User: The target is a bacterial Ig domain-containing protein from Pseudomonas.

Target sequence: MTKENEPTQALPPQIQAPAANTTVPSPVTISGLVPLEGATVTVEDSTGKLGVAVAIGHNWSLTVVMTPGAHHISAYVSFPVVSGSTERKFVVK

Starting antibody Fv, each chain numbered sequentially: VH: EVQLLESGGGLEQPGGSLRLSCVVSGFTYDNNYSNWVRQAPGKGLEWVAIIESKSDFKYHADSVKGRFTISRDDSKNTLFLQMNNLRAEDTAVYYCTTYRVTSPDNLKVFWGQGTLVTVSS VL: DIVMTQSPLSLPVSPGEPASISCRSTQSRKEKVKSNVDWYLQKPGQSPQLLIYLIDIRASGVPDRFSGSGSGTYFTLKISRVEAEDFGVYYCVQRSGWLGTFGQGTKLEIK

In silico complex, binder last:
Amino acid sequence: MTKENEPTQALPPQIQAPAANTTVPSPVTISGLVPLEGATVTVEDSTGKLGVAVAIGHNWSLTVVMTPGAHHISAYVSFPVVSGSTERKFVVK
Amino acid sequence: EVQLLESGGGLEQPGGSLRLSCVVSGFTYDNNYSNWVRQAPGKGLEWVAIIESKSDFKYHADSVKGRFTISRDDSKNTLFLQMNNLRAEDTAVYYCTTYRVTSPDNLKVFWGQGTLVTVSS
Amino acid sequence: DIVMTQSPLSLPVSPGEPASISCRSTQSRKEKVKSNVDWYLQKPGQSPQLLIYLIDIRASGVPDRFSGSGSGTYFTLKISRVEAEDFGVYYCVQRSGWLGTFGQGTKLEIK
């Protein structure tokens, strides 16, 4: 049975870049931290998977070509466990 | 070289207890997670439990909750599974498994060779 | 609850031939199945080893004759040319939260 300290999902990654609601050029570097060392982070948006990044220690980073305009992305740990998601909005010029 | 070695399996009666150990060698211990996975004779694989290293986060499959407890001793690079109130359906080879990342292109998953637990009258 | 159903359960092949193994998840659009399907090989008398994770990413050291594909609830592992060391039982697994659910296995065996 789930104890108080046994959550049903791992903690989501943090997104550090791009900063929320900023304008950045393409290709975009999307990066942050993940609580679980060496976890694989999947980044996606409404069109599907943008990419996968394997964390080195707690740090993960993905560089992706993105079209100009507003973007709303989601990141989650996808291996070896499945976490909840973290979201980020920004603009690409 | 990373190696995982399970021990502590054996024959037990229903209602009995066993403690499995998995010694991890060949790497610097760091913050990750580790698992027990079992395979009943002639059957497929079943996840049993997971622990996140250096934290108190643990999760057990419904089939073993309240009876089995996963734990670690980080100073000895050893993973444990305490199995209480054993049942015949717990009869299986028990594997420990973990993963390591040394570079963005080098993610590996390691499994031990397993230790057999037999629960019978 | 997720159920992973593999097909075929037994696949006899001769070395040098291609092989294809499929896996279907019962979790559908209602629960929005994520792309967290992996493939393992368990050779006779050995522990499992990871071949493919996240549908199509080969694990370190896995030969390029192995490839994965799929989306939604249907996933496929292909071996372009079966080698002697490839015989054994193949498992797919769908991960959800902390744990995963294994398929029942596909035995790849010499024809």
């Amino acid at each position: 049975m789930t104890k108080e300290n046994e959550p049903t999902q791992a903690l989501p990654p943090q997104i550090q870049a791009p900063a929320a609601n900023t304008t950045v050029p393409s290709p975009v570097t999307i990066s942050g931290l993940v609580p679980l060392e060496g976890a694989t982070v999947t980044v996606e948006d409404s069109t599907g998977k943008l990419g996968v990044a394997v964390a080195i220690g707690h740090n993960w980073s993905l560089t992706v070509v993105m079209t100009p305009g507003a973007h709303h992305i989601s990141a989650y740990v996808s291996f070896p466990v499945v976490s909840g998601s973290t979201e980020r909005k920004f603009v690409v010029k | 070289e990373v190696q995982l070695l399970e021990s502590g399996g054996g024959l037990e009666q229903p209602g009995g207890s066993l403690r499995l150990s998995c010694v991890v060698s060949g790497f610097t211990y760091d913050n990750n997670y580790s698992n027990w996975v079992r395979q009943a004779p002639g059957k497929g694989l079943e996840w049993v439990a997971i622990i996140e290293s250096k934290s108190d986060f643990k999760y057990h499959a419904d089939s073993v909750k309240g009876r089995f407890t996963i734990s670690r001793d980080d100073s000895k690079n050893t993973l444990f599974l305490q199995m209480n109130n054993l049942r015949a359906e717990d009869t299986a080879v028990y594997y420990c498994t973990t993963y390591r990342v040394t570079s963005p292109d080098n993610l590996k998953v390691f499994w031990g060779q397993g230790t057999l637990v037999t629960v019978s009258s | 609850d997720i159920v992973m159903t593999q097909s075929p359960l037994s696949l006899p092949v001769s070395p040098g031939e291609p092989a294809s193994i499929s896996c279907r998840s019962t979790q559908s659009r209602k629960e929005k199945v994520k792309s967290n399907v992996d493939w393992y090989l368990q050779k006779p008398g050995q522990s499992p080893q990871l071949l493919i994770y996240l549908i199509d990413i080969r694990a370190s050291g896995v030969p390029d004759r192995f490839s994965g594909s799929g989306s939604g609830t249907y996933f496929t592992l292909k071996i372009s040319r079966v080698e002697a060391e490839d015989f054994g039982v193949y498992y797919c697994v769908q991960r959800s939260g902390w744990l995963g659910t294994f398929g029942q296995g596909t035995k790849l065996e010499i024809k």

Structures and binding effects alike are computed estimates, untested by experiment.

Is binding impaired by heavy Tyr59 to Asp with light Tyr53 to Leu and Leu54 to Phe?

Expert: Yes, severely, the predictions say. Light Tyr53 and Leu54 originally meet target Phe79, and reshaping both may spoil that fit. No reliable pose emerges to show new contacts.

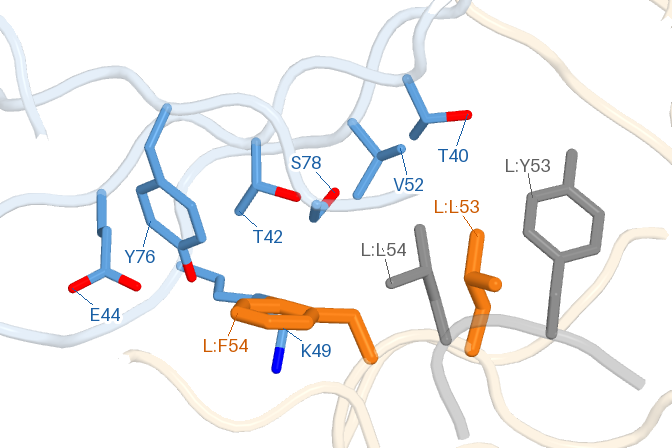
Light Leu54 to Phe and Tyr53 to Leu near target Thr40 and Ser78, with old side chains gray, new ones orange and target residues blue. Only one of the repeated predictions is pictured each time, with dashes for its possible hydrogen bonds; the text follows the consensus of the predictions, so the two can differ.

User: Does heavy Phe57 to Asn with light Asn36 to Phe, Asp38 to Leu and Tyr53 to Val do anything to binding?

Expert: Yes, it greatly weakens predicted binding. The original residues touch target Asn5, Pro7, Phe79 and Val82; where their replacements sit is uncertain.

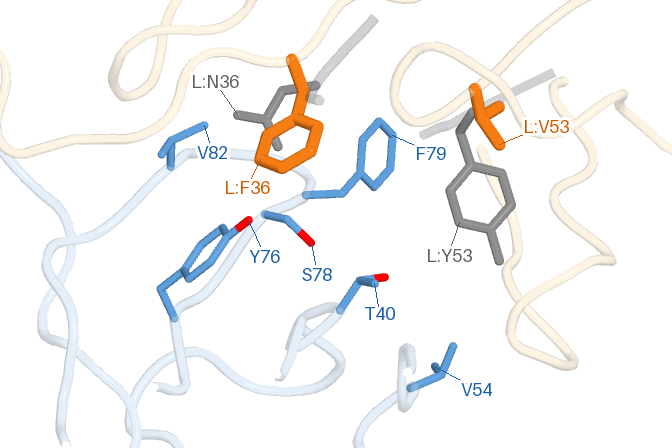
Light Asn36 to Phe and Tyr53 to Val near target Phe79 and Val82.

User: Suppose heavy Asn31 to Lys and Tyr99 to Asp were present, with light Asn36 to Thr. Would this be a poorer binder?

Expert: Yes, a poorer one is expected. The pose is unresolved, but heavy Asp99 would put a charge where a ring covers nonpolar target Pro80.

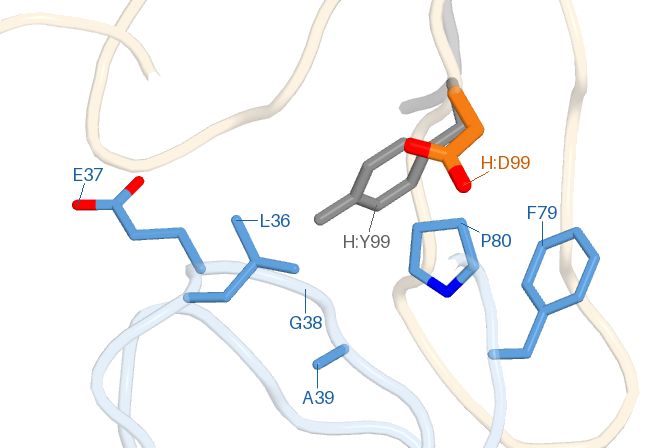
Heavy Tyr99 to Asp, overlaid on the earlier pose, near target Pro80.

User: Is binding impaired by light Leu54 to Phe and Gly97 to Arg?

Expert: Yes, predicted binding falls sharply. Light Gly97 hydrogen-bonds to target Val82, backbone to backbone. Either larger residue might crowd the interface, though no dependable pose confirms it.

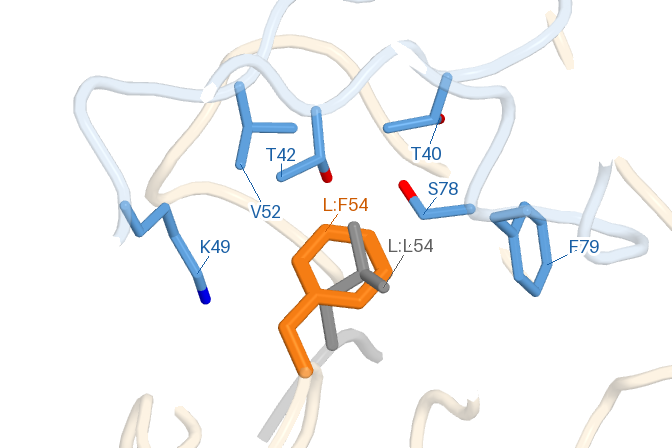
Light Leu54 to Phe near target Ser78 and Phe79.

User: Does heavy Tyr33 to Trp with light Ile57 to Met and Arg95 to Pro affect binding?

Expert: Yes, modeled binding is far weaker. Light Arg95 hydrogen-bonds to the backbone of target Ser78 and Pro80. The new arrangement is unclear, but proline cannot donate those bonds.

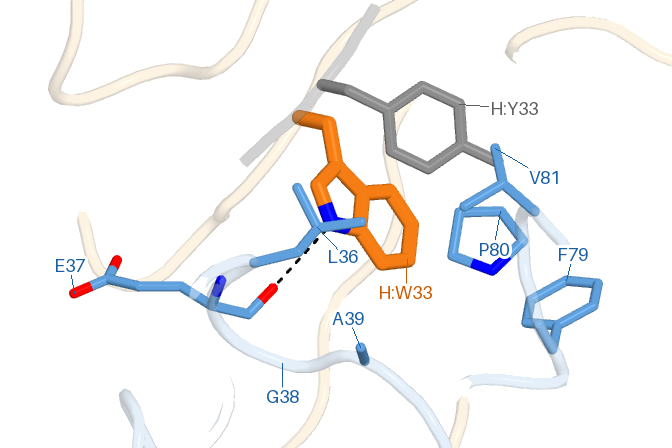
Heavy Tyr33 to Trp near target Leu36 and Pro80.

User: Would heavy Asp56 to Glu and Val101 to Thr, with light Asn36 to Ala and Arg95 to Tyr, make a poorer binder?

Expert: Yes, much poorer by prediction, with no settled pose. Losing light Arg95's bonds may contribute, as may a polar heavy Thr101 beside target Val54.

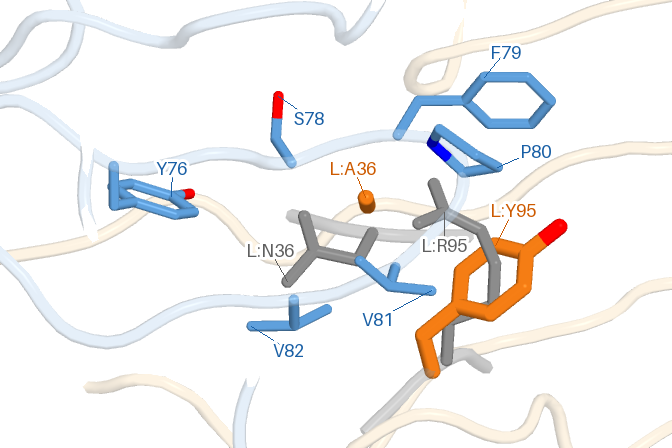
Light Arg95 to Tyr and Asn36 to Ala, overlaid on the earlier pose, near target Pro80 and Val82.

User: Is binding impaired by heavy Ser55 to Gly, Lys58 to Ile and Leu107 to Ile, with light Lys34 to Pro?

Expert: Not at all; predicted binding is enhanced, and this variant becomes the baseline. Heavy Ile58 rests against target Thr2, whereas lysine grazed target Asn5. Heavy Ile107 and light Pro34 retain contact with target Phe79 and Tyr76, respectively. Heavy Tyr99 gains contact with Phe79 as light Tyr53 loses it, and heavy Pro104 reaches target Val52 and Ala53. Better nonpolar packing may explain the gain, but no swap is isolated.

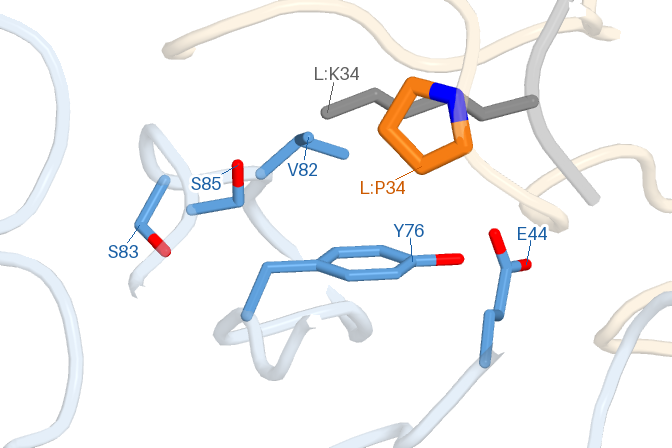
Light Lys34 to Pro near target Tyr76.

User: Do light Leu54 to Phe, Arg95 to Trp and Gly97 to Ile do anything to binding?

Expert: Yes, they weaken computed binding drastically. The old residues hydrogen-bond to target Lys49, Ser78, Pro80 and Val82. Bulky hydrophobic replacements may disrupt this, although their placement is unknown.

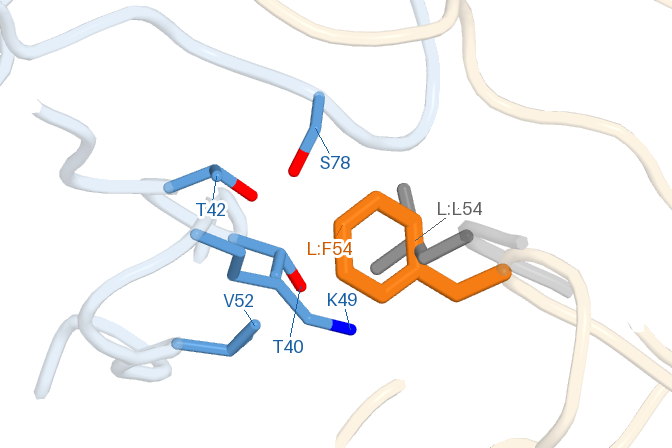
Light Leu54 to Phe near target Lys49 and Val52.

User: Suppose heavy Val101 to Ile and Thr102 to Arg were present, with light Glu31 to Pro. A poorer binder?

Expert: No, a better one is predicted, and it becomes the baseline. Heavy Ile101 keeps target Val54 and adds Phe79, plausibly through its extra carbon. Heavy position 102 still only brushes Val54, and light 31 has no steady contact. Heavy Tyr33 gains a hydrogen bond to target Glu37's backbone, and light Tyr53 regains Phe79. The swaps' contributions cannot be separated.

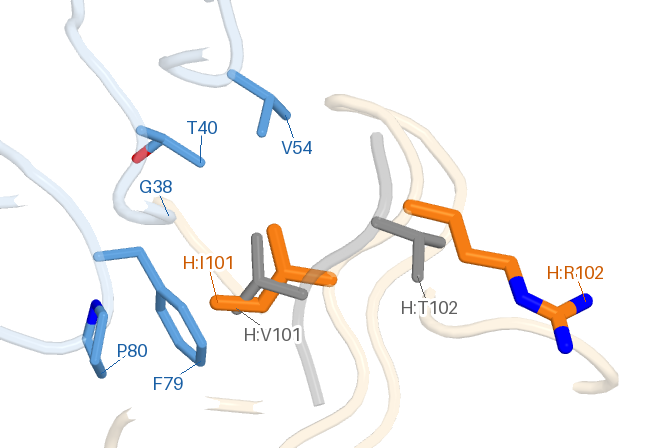
Heavy Val101 to Ile and Thr102 to Arg near target Val54 and Phe79.

User: Is binding impaired by heavy Phe57 to Tyr and Ile101 to Pro, with light Arg95 to His and Gly97 to Trp?

Expert: Yes, greatly in the model, which finds no convincing pose. Heavy Ile101 and light Arg95 both contact target Phe79, and shorter replacements may not reach it.

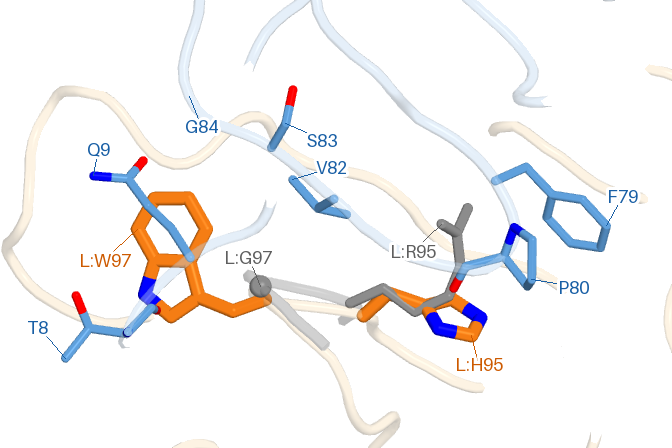
Light Gly97 to Trp and Arg95 to His near target Phe79 and Val82.

User: Do light Arg29 to His and Ile55 to Asp do anything to binding at all?

Expert: Yes, they strengthen predicted binding and join the baseline. Neither position steadily touches the target, before or after. Elsewhere, heavy Phe57 gains packing with target Glu6, heavy Ile58 a backbone hydrogen bond to it, and heavy Tyr59 contact with target Asn5. The contacts don't explain how the swaps cause this.

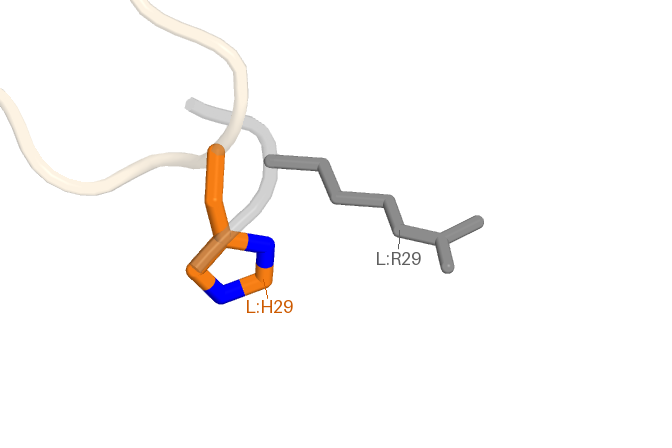
Light Arg29 to His, with no target residue close enough to draw.

User: Would heavy Ile50 to Met with light Ser35 to Ala and Asp56 to Ala make a poorer binder?

Expert: Yes, a poorer one, as modeled. Light Asp56's salt bridge to target Lys49 disappears, as do the other two positions' faint contacts. Light Asp55 takes over the bridge, so the cost may lie in lost contacts with target Glu6, or in heavy Glu52 approaching like-charged target Glu37.

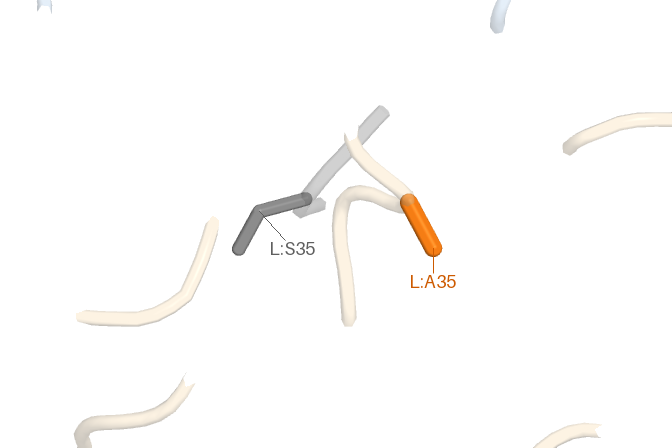
Light Ser35 to Ala, with no target residue close enough to draw.

User: Is binding impaired by heavy Tyr33 to Arg and Asp56 to Ser, with light Leu54 to Ser and Ser96 to Asn?

Expert: Yes, a large loss is predicted, with no trustworthy pose. Heavy Tyr33 covers target Pro80 and light Leu54 covers target Phe79, surfaces that probably suit the more polar replacements poorly.

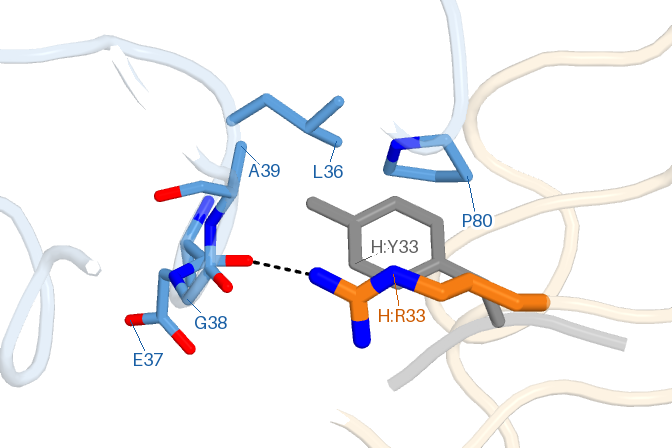
Heavy Tyr33 to Arg near target Glu37 and Pro80.

User: Do heavy Asp56 to Asn, Phe57 to Tyr and Ile107 to Ser, with light Gly97 to Ala, affect binding?

Expert: Yes, expected binding is far weaker. New contacts are uncertain, but small, polar heavy Ser107 seems unlikely to match isoleucine against target Phe79.

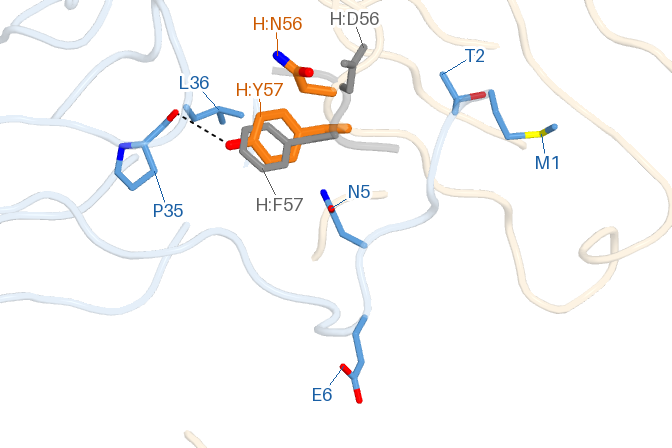
Heavy Phe57 to Tyr and Asp56 to Asn near target Glu6 and Leu36.

User: Suppose heavy Asp56 to Glu and Ile107 to Asn were present, with light Tyr53 to Met and Ser96 to Ala. A poorer binder?

Expert: Yes, far poorer by prediction. Heavy Asn107 loses target Phe79, and heavy Phe57 and Ile58 release target Glu6. Light Met53 sits more fully against Phe79 and heavy Asn31 bonds to target Glu37, apparently without compensating.

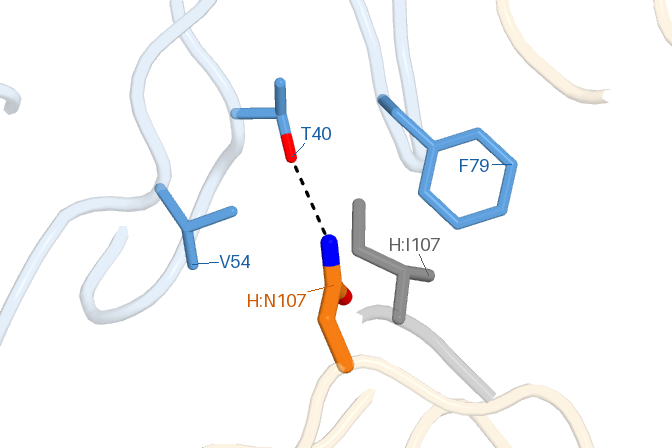
Heavy Ile107 to Asn near target Phe79, with the old binder overlaid on the new pose.

User: Is binding impaired by heavy Tyr33 to Pro, Lys54 to Arg and Pro104 to Leu, with light Gly97 to Arg?

Expert: Yes, modeled binding is impaired. Heavy Pro33 keeps target Pro80 but loses the bond to target Glu37. Heavy Leu104 keeps target Val52 but loses Ala53 and Val54, and light Arg97 lacks the backbone bond to target Val82.

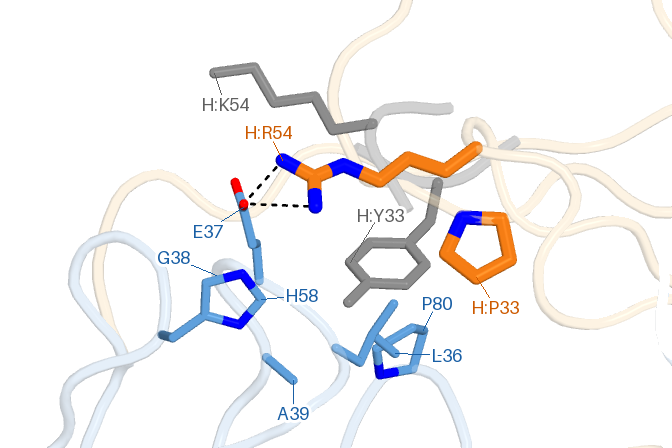
Heavy Tyr33 to Pro and Lys54 to Arg near target Glu37, His58 and Pro80.

User: Does heavy Phe57 to Ser with light Ser96 to Met and Trp98 to Gln do anything to binding?

Expert: Yes, it sharply weakens predicted binding. Heavy Ser57 loses target Glu6, Pro35 and Leu36. Light Gln98 bonds to target Thr8's backbone instead of Pro7's and gives up tryptophan's broad packing. These surfaces probably favor large rings.

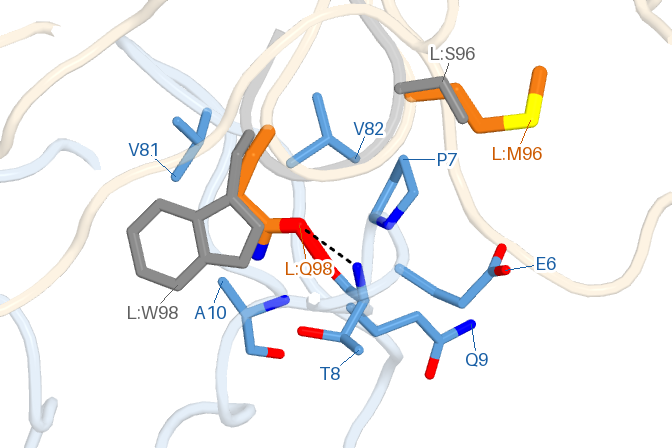
Light Trp98 to Gln and Ser96 to Met near target Pro7, Thr8 and Val82.

User: Would heavy Asn32 to Ser with light Arg95 to Tyr and Gly97 to Ser make a poorer binder?

Expert: Yes, a much poorer one is expected. Light Tyr95 lies against target Val82, abandoning arginine's hold on target Ser78 through Pro80. Heavy Ser32 loses a bond to target Glu37, and heavy-chain contacts with target Glu6 drop away. Light Ser97 preserves its backbone bond, suggesting the damage lies elsewhere.

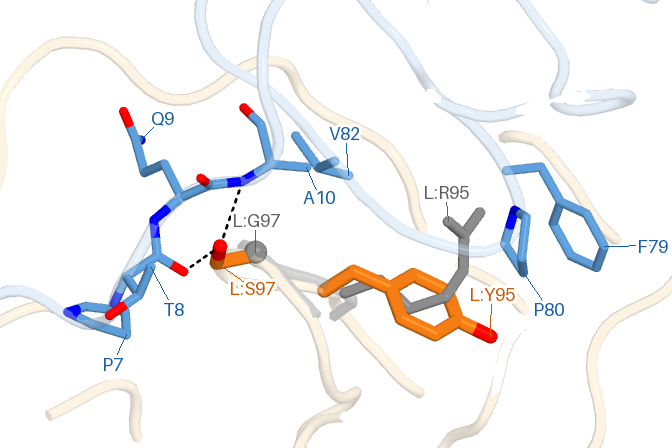
Light Arg95 to Tyr and Gly97 to Ser near target Pro80 and Val82.

User: Which design comes out best, and what does this target want?

Expert: The best carries heavy Gly55, Ile58, Ile101, Arg102 and Ile107, with light His29, Pro31, Pro34 and Asp55. It is predicted to bind far better than the start, with a confidently modeled interface.

Final sequence: VH: EVQLLESGGGLEQPGGSLRLSCVVSGFTYDNNYSNWVRQAPGKGLEWVAIIESKGDFIYHADSVKGRFTISRDDSKNTLFLQMNNLRAEDTAVYYCTTYRIRSPDNIKVFWGQGTLVTVSS VL: DIVMTQSPLSLPVSPGEPASISCRSTQSHKPKVPSNVDWYLQKPGQSPQLLIYLDDIRASGVPDRFSGSGSGTYFTLKISRVEAEDFGVYYCVQRSGWLGTFGQGTKLEIK

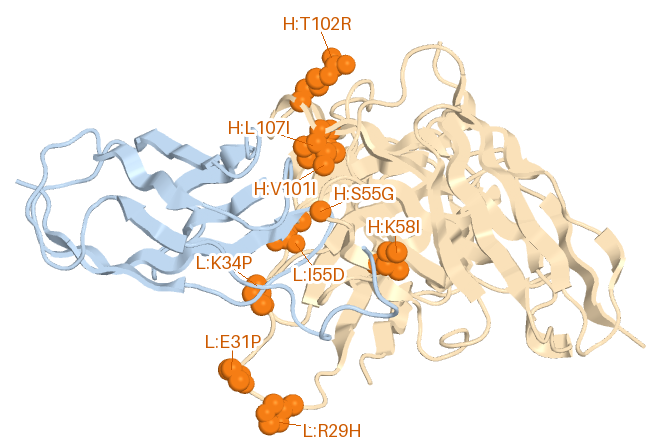
The final complex, with the target pale blue, the binder pale orange and changed side chains as orange spheres.

The predictions favor nonpolar and aromatic side chains around target Phe79 and Pro80: heavy Tyr33, Tyr99, Ile101 and Ile107, and light Leu54, with heavy Pro104 on the neighboring target strand. Light Arg95 and Gly97 supply hydrogen bonds to the target backbone. The rings of heavy Phe57 and Tyr59 and light Trp98 cover the target's N-terminal stretch, which heavy Ile58 holds through its backbone, while acidic light Asp56 pairs with target Lys49.

Because swaps always come in groups, rules for single positions remain inferences. The predictions favor conservative hydrophobic changes in the core and leave room for change at the edges. They argue against replacing light Arg95, adding bulk at light 54 or 97, or trading the contacting rings and heavy Ile107 for smaller polar residues.